An isoleucine on a target helix, ringed by hydrophobic side chains from both antibody chains, lay at the centre of this binding site. The target was the HptB-dependent secretion and biofilm anti anti-sigma factor from Marinagarivorans, and the binder was an antibody Fv. However plausible, all structures and binding effects described here were computed, not measured.

Target sequence: MIVEERENGKFILVLDDVFDFKRVEEFRACYEGISLEKSKEVSIDFTHTRYMDSSALGMLLNVKNYFKSSSATIKIVSVNEQIRKILTISRFDQRFVIE

Starting design: VH: QVQLPESGPRLVKPSETLSLTCSVSGESITKSYSYWTWIRQHPGKGLEWIGNIDIEEIPNYSPSLKTRLTISIDTSKNQFYLRLNSATAADTAVYYCARFAFLITSANRPGSGMGVWGQGTTVTVSS VL: DIVMTQSPLSLPVTPGEPASISCRSSQSLLKNNLVNFLDWYLQKPGQSPQLLIYLASNRFSGVPDRFSGSGSGTYFTLKISRVEAEDVGVYYCMQSVQTPWTFGQGTKVEIK

The predicted pose of the binder on its target:
């Protein structure tokens, strides 16, 4: 996983092909490295992500909770059709901006 | 196995508060993302959704009960709660708690629905 | 609110006979052209409700193959291919596409 900083307080967290319970600590280290003061938008990039498990839903909520005290918008971007179906069934389309 | 025993007084006087606890056993309330749900059933009648709450502590309430209703969650006690103020005889019912869960299988196939229910507790509102 | 209408409300059957219950919603339960947020529950006499079918057509764990669900949008059907004595009780459809979540009136299945 890698964090890329863009202009105007935008950060992109690029996921790998598997996003599951084994990646919890790595994922946490990535988003906790993002400055709460500087960040205005954090995009979680699923471009390469083919698989997610039930822990991944909780991991996404943990990001939202981490940034709750800031004004940052948390986005989920570039999901495939199968992951979009998972996010719809779990009502995550009502909790996150999904692009 | 997850179990959802309901507890609270069986008899409530009119105008008093109906208070119920759902204790979650067999799993942490935080283990899977769920809507923790209250359902009731009046004598001889069908099922009525009362409301739910999730781990973000965002409740949803039935419009007919909303002004009297509070649903809350305590993750440290592994419990969620129902409070219904100003009880009347019309609130006499069996009250159920249920877990509306989202399960993802090893093949990226999420489930849905109230797969776990409490045994139900009868609450009578009577003077 | 989404009104859920079941038919029939009473269904006497002989063991081994097929049974069919319909559920109609006042609004579409199909979300994002992907999933129907329609569940079927059975309440056996003296018991808590139990989940049979979720997302219109998926059998919940441990539910026998004789139960099947179908339909989309505003019209759904639960079928029991061969009713057994243990299948008696009240069947409810429920929508969870929007709050308040709403149930049908129930269909009472009894052995004739």
């Amino acid at each position: 996983m890698i964090v890329e900083e863009r202009e105007n307080g935008k950060f992109i967290l690029v996921l790998d092909d598997v996003f599951d319970f084994k990646r919890v600590e790595e994922f946490r280290a990535c988003y906790e490295g993002i400055s709460l003061e500087k960040s205005k938008e954090v995009s979680i990039d699923f471009t390469h992500t083919r698989y997610m498990d039930s822990s991944a839903l909780g991991m996404l909520l943990n990001v939202k909770n981490y940034f709750k005290s800031s004004s940052a918008t948390i986005k989920i971007v570039s999901v495939n059709e199968q992951i979009r179906k998972i996010l719809t069934i779990s009502r995550f389309d009502q909790r996150f901006v999904i692009e | 196995q997850v179990q959802l025993p309901e507890s609270g007084p069986r008899l409530v006087k009119p105008s008093e508060t109906l208070s119920l606890t759902c204790s979650v056993s067999g799993e942490s309330i935080t283990k899977s993302y769920s809507y923790w749900t209250w359902i009731r059933q009046h004598p001889g009648k069908g099922l009525e959704w009362i409301g739910n709450i999730d781990i973000e502590e965002i409740p949803n309430y039935s419009p007919s009960l909303k002004t009297r209703l509070t649903i809350s969650i305590d993750t440290s006690k592994n419990q969620f709660y129902l409070r219904l103020n100003s009880a009347t005889a019309a609130d006499t019912a069996v009250y159920y708690c249920a877990r509306f869960a989202f399960l993802i299988t090893s093949a990226n196939r999420p489930g849905s629905g109230m797969g776990v229910w409490g045994q139900g507790t009868t609450v009578t509102v009577s003077s | 609110d989404i009104v859920m209408t079941q038919s029939p409300l009473s269904l006497p059957v002989t063991p081994g006979e097929p049974a069919s219950i319909s559920c109609r919603s006042s609004q579409s339960l199909l979300k994002n052209n992907l999933v129907n947020f329609l569940d079927w529950y059975l309440q056996k006499p003296g018991q808590s409700p139990q989940l049979l079918i979720y997302l219109a057509s998926n059998r919940f764990s441990g539910v026998p193959d004789r139960f099947s669900g179908s339909g989309s949008g505003t019209y759904f059907t639960l079928k029991i291919s061969r009713v057994e004595a243990e299948d008696v009780g009240v069947y409810y459809c429920m929508q969870s596409v929007q709050t308040p979540w709403t149930f049908g009136q129930g269909t009472k299945v009894e052995i004739k």

Numbering runs sequentially along each chain. Binder residues are labelled heavy or light, and all others belong to the target.

The central isoleucine, I89, met heavy F102 and P110 and light V35, F37 and L55. Nearby, R91 hydrogen-bonded to light S96, while R95 formed salt bridges with heavy D54 and E56.

## Trial 1: Heavy 33 and 104, light 96

Heavy Y33L, heavy I104V and light S96Y together ranked about level with the starting design, which was retained. Heavy L33 lost the tyrosine's hydrogen bond to R95 and shifted to S54 and L57, while heavy I55 took over against L61, F92 and R95. Heavy V104 gave up L57 but made a backbone hydrogen bond to S54, and light Y96 held R91 through its backbone only. Gains and losses may have cancelled.

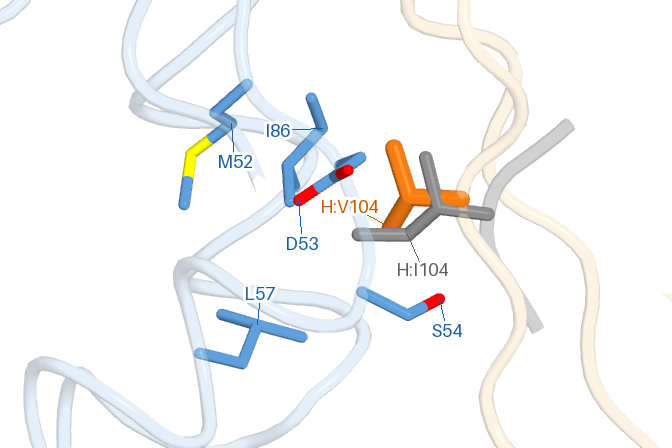
Heavy I104V near target D53, S54, L57 and I86, with the old side chain gray, the new one orange and the target's residues blue. Each close-up shows one of several predicted models, with close polar atoms joined by dashes; the description keeps to bonds found in a majority of the models.

## Trial 2: Heavy 54, light 34 and 35

With heavy D54R, light L34F and light V35Y, predicted binding was far weaker. No reliable bound structure emerged, so the new contacts were unknown. Arginine at heavy 54 plausibly repelled R95, the aspartate's former partner, and light Y35 may have crowded K85 and I89.

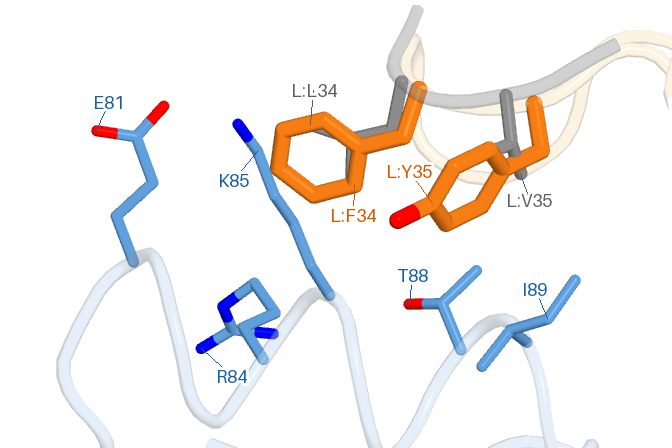
Light V35Y and L34F beside target E81, R84, K85, T88 and I89.

## Trial 3: Heavy 31 and 100

Heavy K31S with heavy F100M came out ahead in the prediction and became the best design so far. Heavy 31 made no lasting contact before or after, and heavy M100 lost the ring's packing against R91. Heavy Y35 now lay against that arginine, while light L34 reached E81 and light F37 reached T88. Removing the ring may have let its neighbours settle, though this trial could not separate the substitutions.

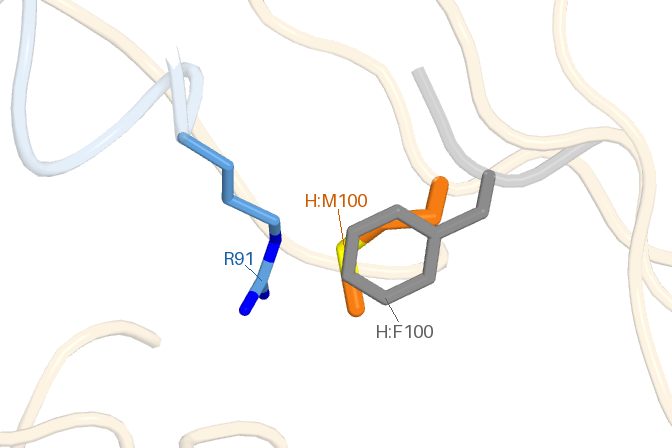
Heavy F100M next to target R91.

## Trial 4: Heavy 103

Heavy L103Y left predicted binding essentially unchanged and was not kept. Both side chains merely grazed S54, suggesting that this CDR-H3 position offered a ring little to grip. Elsewhere, heavy Y33 gained a hydrogen bond to the S90 backbone and heavy N108 lost its bond to the R50 backbone.

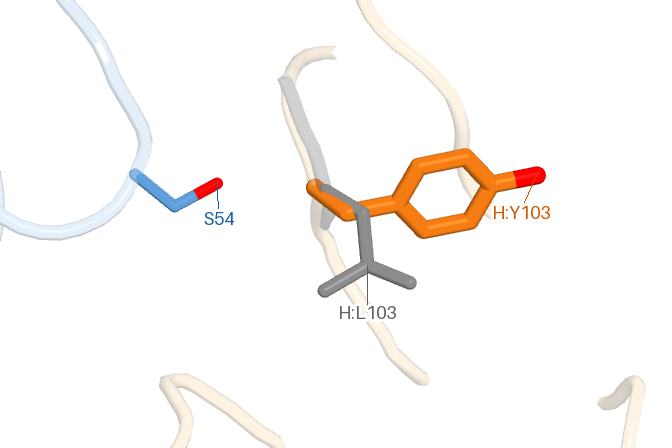
Heavy L103Y near target S54.

## Trial 5: Tyrosine at light 34

Light L34Y underperformed the best design so far in silico. This CDR-L1 leucine had rested on E81 and R84, whereas tyrosine lay on R84 and K85. Long charged side chains offer hydrocarbon stems for packing, and leucine perhaps fitted them more closely than a flat ring.

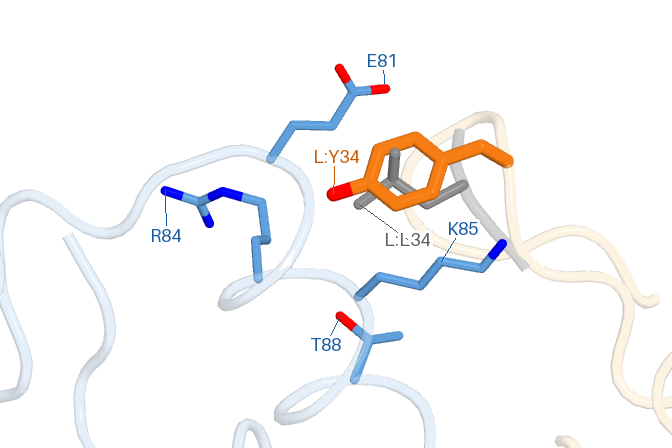
Light L34Y with target E81, R84, K85 and T88.

## Trial 6: Alanine at light 34

Light L34A was expected to reduce affinity, so leucine stayed. Alanine lost the packing on E81 and R84 without replacing it, probably because a methyl group could not reach the helix.

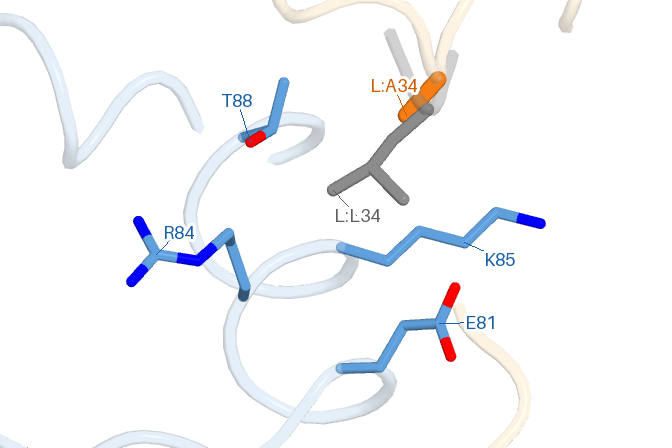
Light L34A with target E81, R84, K85 and T88.

## Trial 7: Heavy 32

Heavy S32N ranked better and was carried forward. The serine in CDR-H1 had no persistent contact, and the longer asparagine only brushed S54. So faint a contact did not explain the gain.

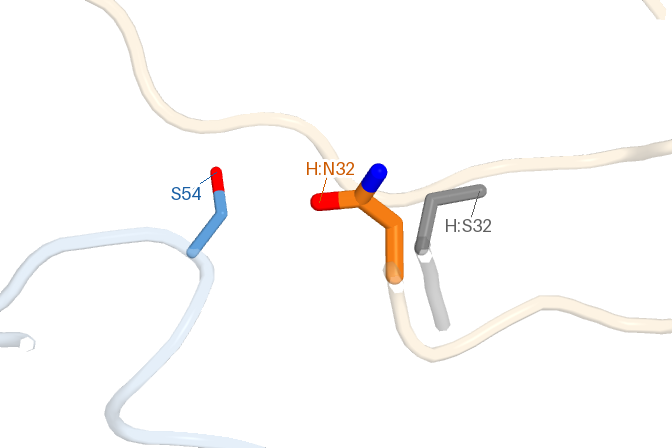
Heavy S32N near target S54.

## Trial 8: Heavy 33, 58 and 110

Combining heavy Y33F, I58D and P110F weakened predicted binding, and the set was dropped. Heavy F33 kept L61 and F92 but had no hydroxyl to bond with R95. Heavy D58 lost the isoleucine's packing on R95. Heavy F110 added K85 to the proline's contacts with I86 and I89, while heavy I104 left M52. Any of these changes could have contributed.

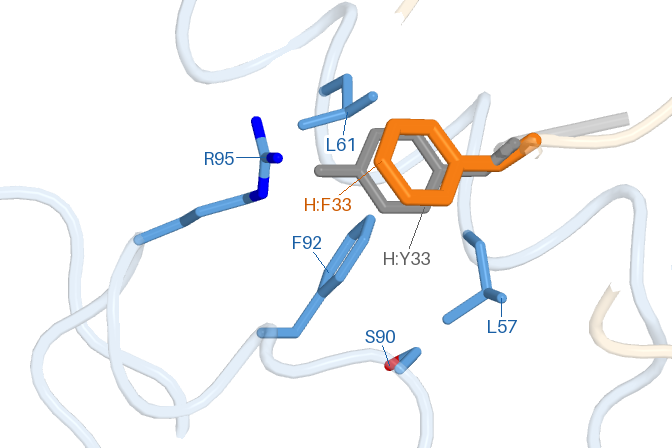
Heavy Y33F among target L57, L61, F92 and R95.

## Trial 9: Heavy 108, light 31 and 37

Heavy N108E, light K31T and light F37Y came out far behind in the prediction, and the complex could not be modelled with confidence. Heavy N108 had engaged R50, Y51 and Q82, light K31 had paired with D93, and light F37 had lain against T88, I89 and R91. Threonine cannot supply lysine's salt bridge, but the added charge or hydroxyl at the other positions may also have mattered.

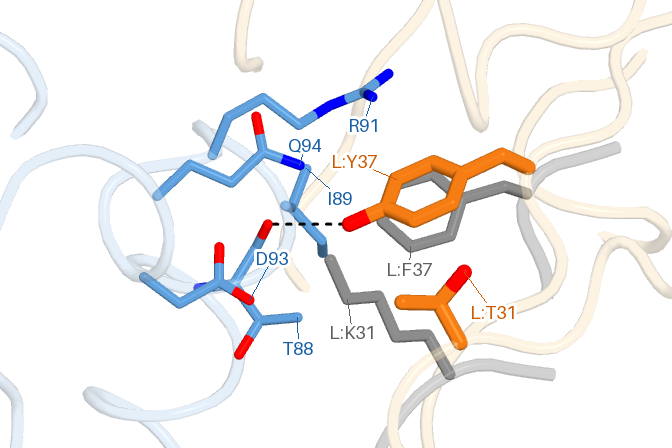
Light F37Y and K31T beside target T88, I89, R91 and D93.

## Trial 10: Heavy 58 and 108, light 55

Heavy I58D, heavy N108G and light L55I jointly outperformed the best design so far in silico, and all were adopted. This time heavy D58 formed a salt bridge with R95, while heavy E56 exchanged its bridges to K64 and R95 for a hydrogen bond to N65. Light I55 packed on I89 as leucine had, and light K31 came away from T88.

Heavy G108 lost R50 and Y51 but kept its backbone bond to Q82. New backbone hydrogen bonds joined heavy T105 to Y51 and heavy A107 to Q82. Glycine's flexibility may have let CDR-H3 fit more closely, although the gain belonged to the whole set.

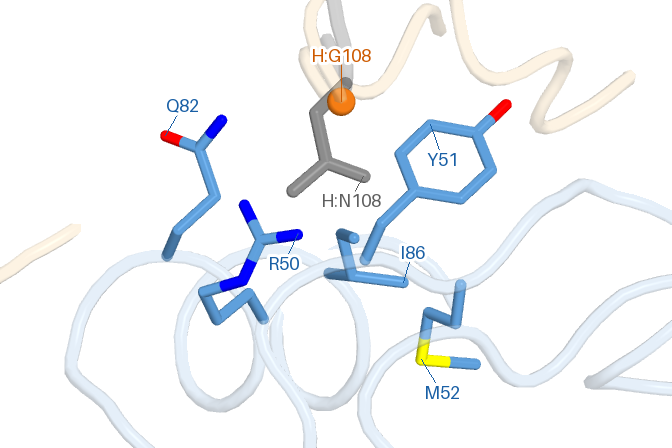
Heavy N108G near target R50, Y51, M52 and Q82.

## Trial 11: Heavy 54, 106 and 110

Heavy D54S, S106T and P110L ranked far worse as a group. Serine could not preserve the salt bridge to R95, and heavy D58 lost its bridge too, although heavy E57 formed one. Heavy T106 lost a glancing contact with Y51. Heavy L110 still covered I86 and I89, but heavy A107 no longer bonded to Q82. Disturbed charge pairing and an altered loop shape were both plausible causes.

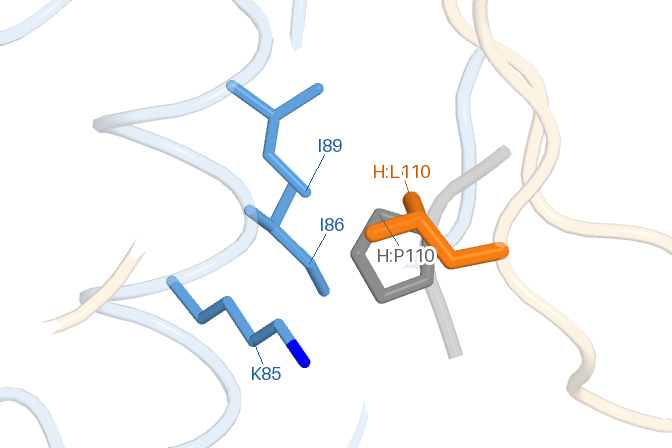
Heavy P110L beside target K85, I86 and I89.

## Trial 12: Light 37

Light F37W was expected to reduce affinity sharply, and it yielded no trustworthy bound arrangement. Phenylalanine had nestled among T88, I89 and R91, where the larger indole probably lacked room.

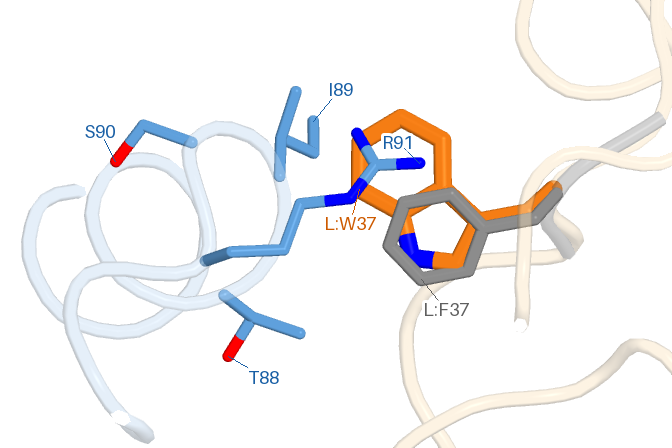
Light F37W, laid onto the earlier design's pose, with target T88, I89, S90 and R91.

## Trial 13: Heavy 33 and 109

Pairing heavy Y33F with heavy R109D made predicted binding much weaker. Heavy F33 lost L57 and the hydrogen bond to R95, while heavy Y35 gained bonds to R95 and the S90 backbone. Heavy 109 only skimmed Q82 with either charge, but heavy I104 lost its packing on M52 and D53, hinting at a shift in CDR-H3.

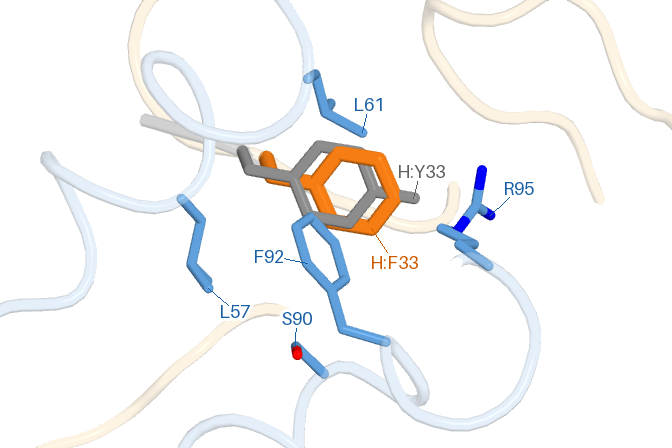
Heavy Y33F with target L57, L61, S90, F92 and R95.

## Trial 14: Heavy 33

Heavy Y33F alone roughly tied with the best design so far in silico, and tyrosine was retained. The ring still packed on L61 and F92, and heavy Y35 again bonded to R95 and S90, perhaps compensating for the missing hydroxyl. This implicated heavy R109D in the preceding trial's loss, at least alongside heavy F33, even though it hardly met the target.

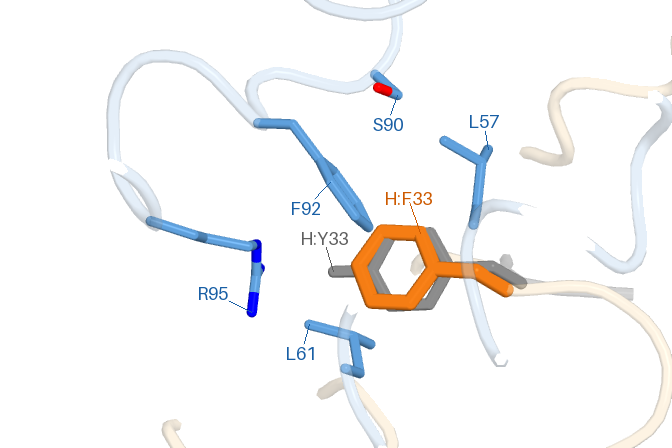
Heavy Y33F near target L57, L61, S90, F92 and R95.

## Trial 15: Heavy 110

Heavy P110V underperformed by a wide margin in silico. Valine kept I86 and I89 and even added L57, so local packing did not account for the result. Proline's ring restricts the backbone and may have held CDR-H3 in shape. Heavy D58 also lost its salt bridge to R95.

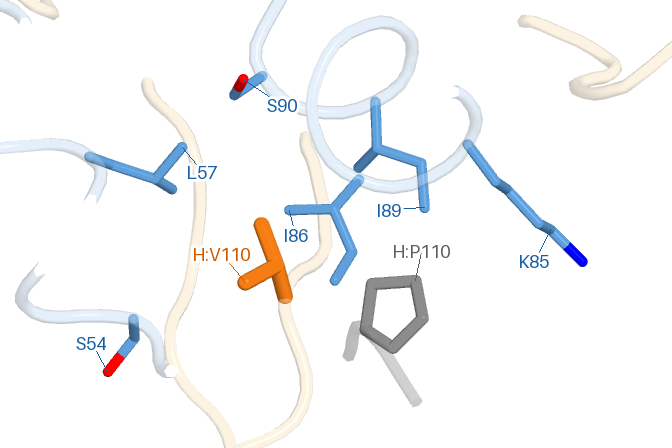
Heavy P110V among target L57, K85, I86 and I89.

## Trial 16: Heavy 54, light 34 and 37

The combination of heavy D54G, light L34F and light F37Y fell far behind in the prediction. Heavy G54 lost R95 entirely, and heavy E57 again replaced heavy D58 as a salt-bridge partner. Light F34 moved from E81 and R84 to K85 and T88. Light Y37 kept I89 and R91 and bonded to the T88 backbone, which apparently could not offset the other changes.

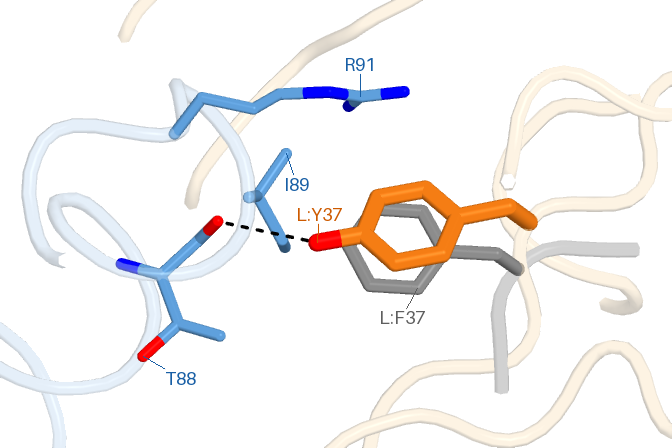
Light F37Y beside target T88, I89 and R91.

## Trial 17: Heavy 100

Heavy M100F, restoring the starting residue, ranked far worse, so methionine stayed. Either side chain made only marginal contact with R91. However, heavy Y33 lost L57 and heavy A107 lost its bond to Q82, while heavy P110 gained K85. Methionine's advantage therefore seemed indirect, perhaps arising from how it seated the surrounding loops.

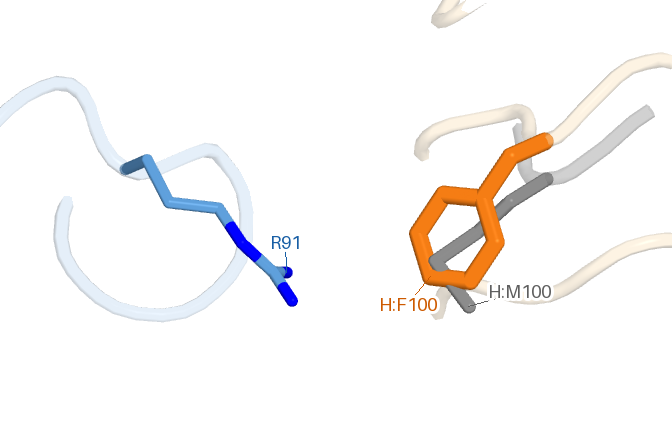
Heavy M100F next to target R91.

## What the target wants from a binder

The overall best design came from trial 10 and ranked far better than the start, with a confidently predicted interface. It carried heavy K31S, S32N, I58D, F100M and N108G, plus light L55I.

Final design: VH: QVQLPESGPRLVKPSETLSLTCSVSGESITSNYSYWTWIRQHPGKGLEWIGNIDIEEDPNYSPSLKTRLTISIDTSKNQFYLRLNSATAADTAVYYCARMAFLITSAGRPGSGMGVWGQGTTVTVSS VL: DIVMTQSPLSLPVTPGEPASISCRSSQSLLKNNLVNFLDWYLQKPGQSPQLLIYIASNRFSGVPDRFSGSGSGTYFTLKISRVEAEDVGVYYCMQSVQTPWTFGQGTKVEIK

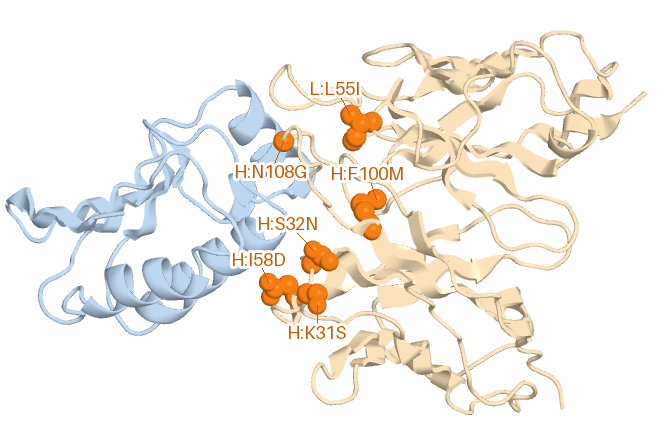
The whole final complex, with the target pale blue, the binder pale orange and side chains that differ from the start as orange spheres.

The predictions favored a snug hydrophobic cover over I86 and I89, supplied by heavy F102, I104 and P110 and light V35, F37 and I55. Single substitutions supported proline at heavy 110, phenylalanine at light 37 and, against E81 and R84, leucine at light 34. An aromatic ring at heavy 33 suited L61 and F92, with or without its hydroxyl.

Around that core, the predictions favored aspartates at heavy 54 and 58 facing R95, and glycine at heavy 108 beside Q82, though these were tested only in combinations. Light N32 and S96 supplied hydrogen bonds to T88, D93 and R91. Methionine at heavy 100 and asparagine at heavy 32 were preferred despite scant contact.

The changes to avoid, by these predictions, were tryptophan at light 37, a ring or alanine at light 34, phenylalanine at heavy 100 and replacement of heavy P110. Removing the acid at heavy 54 or adding one at heavy 109 also looked costly, on less direct evidence.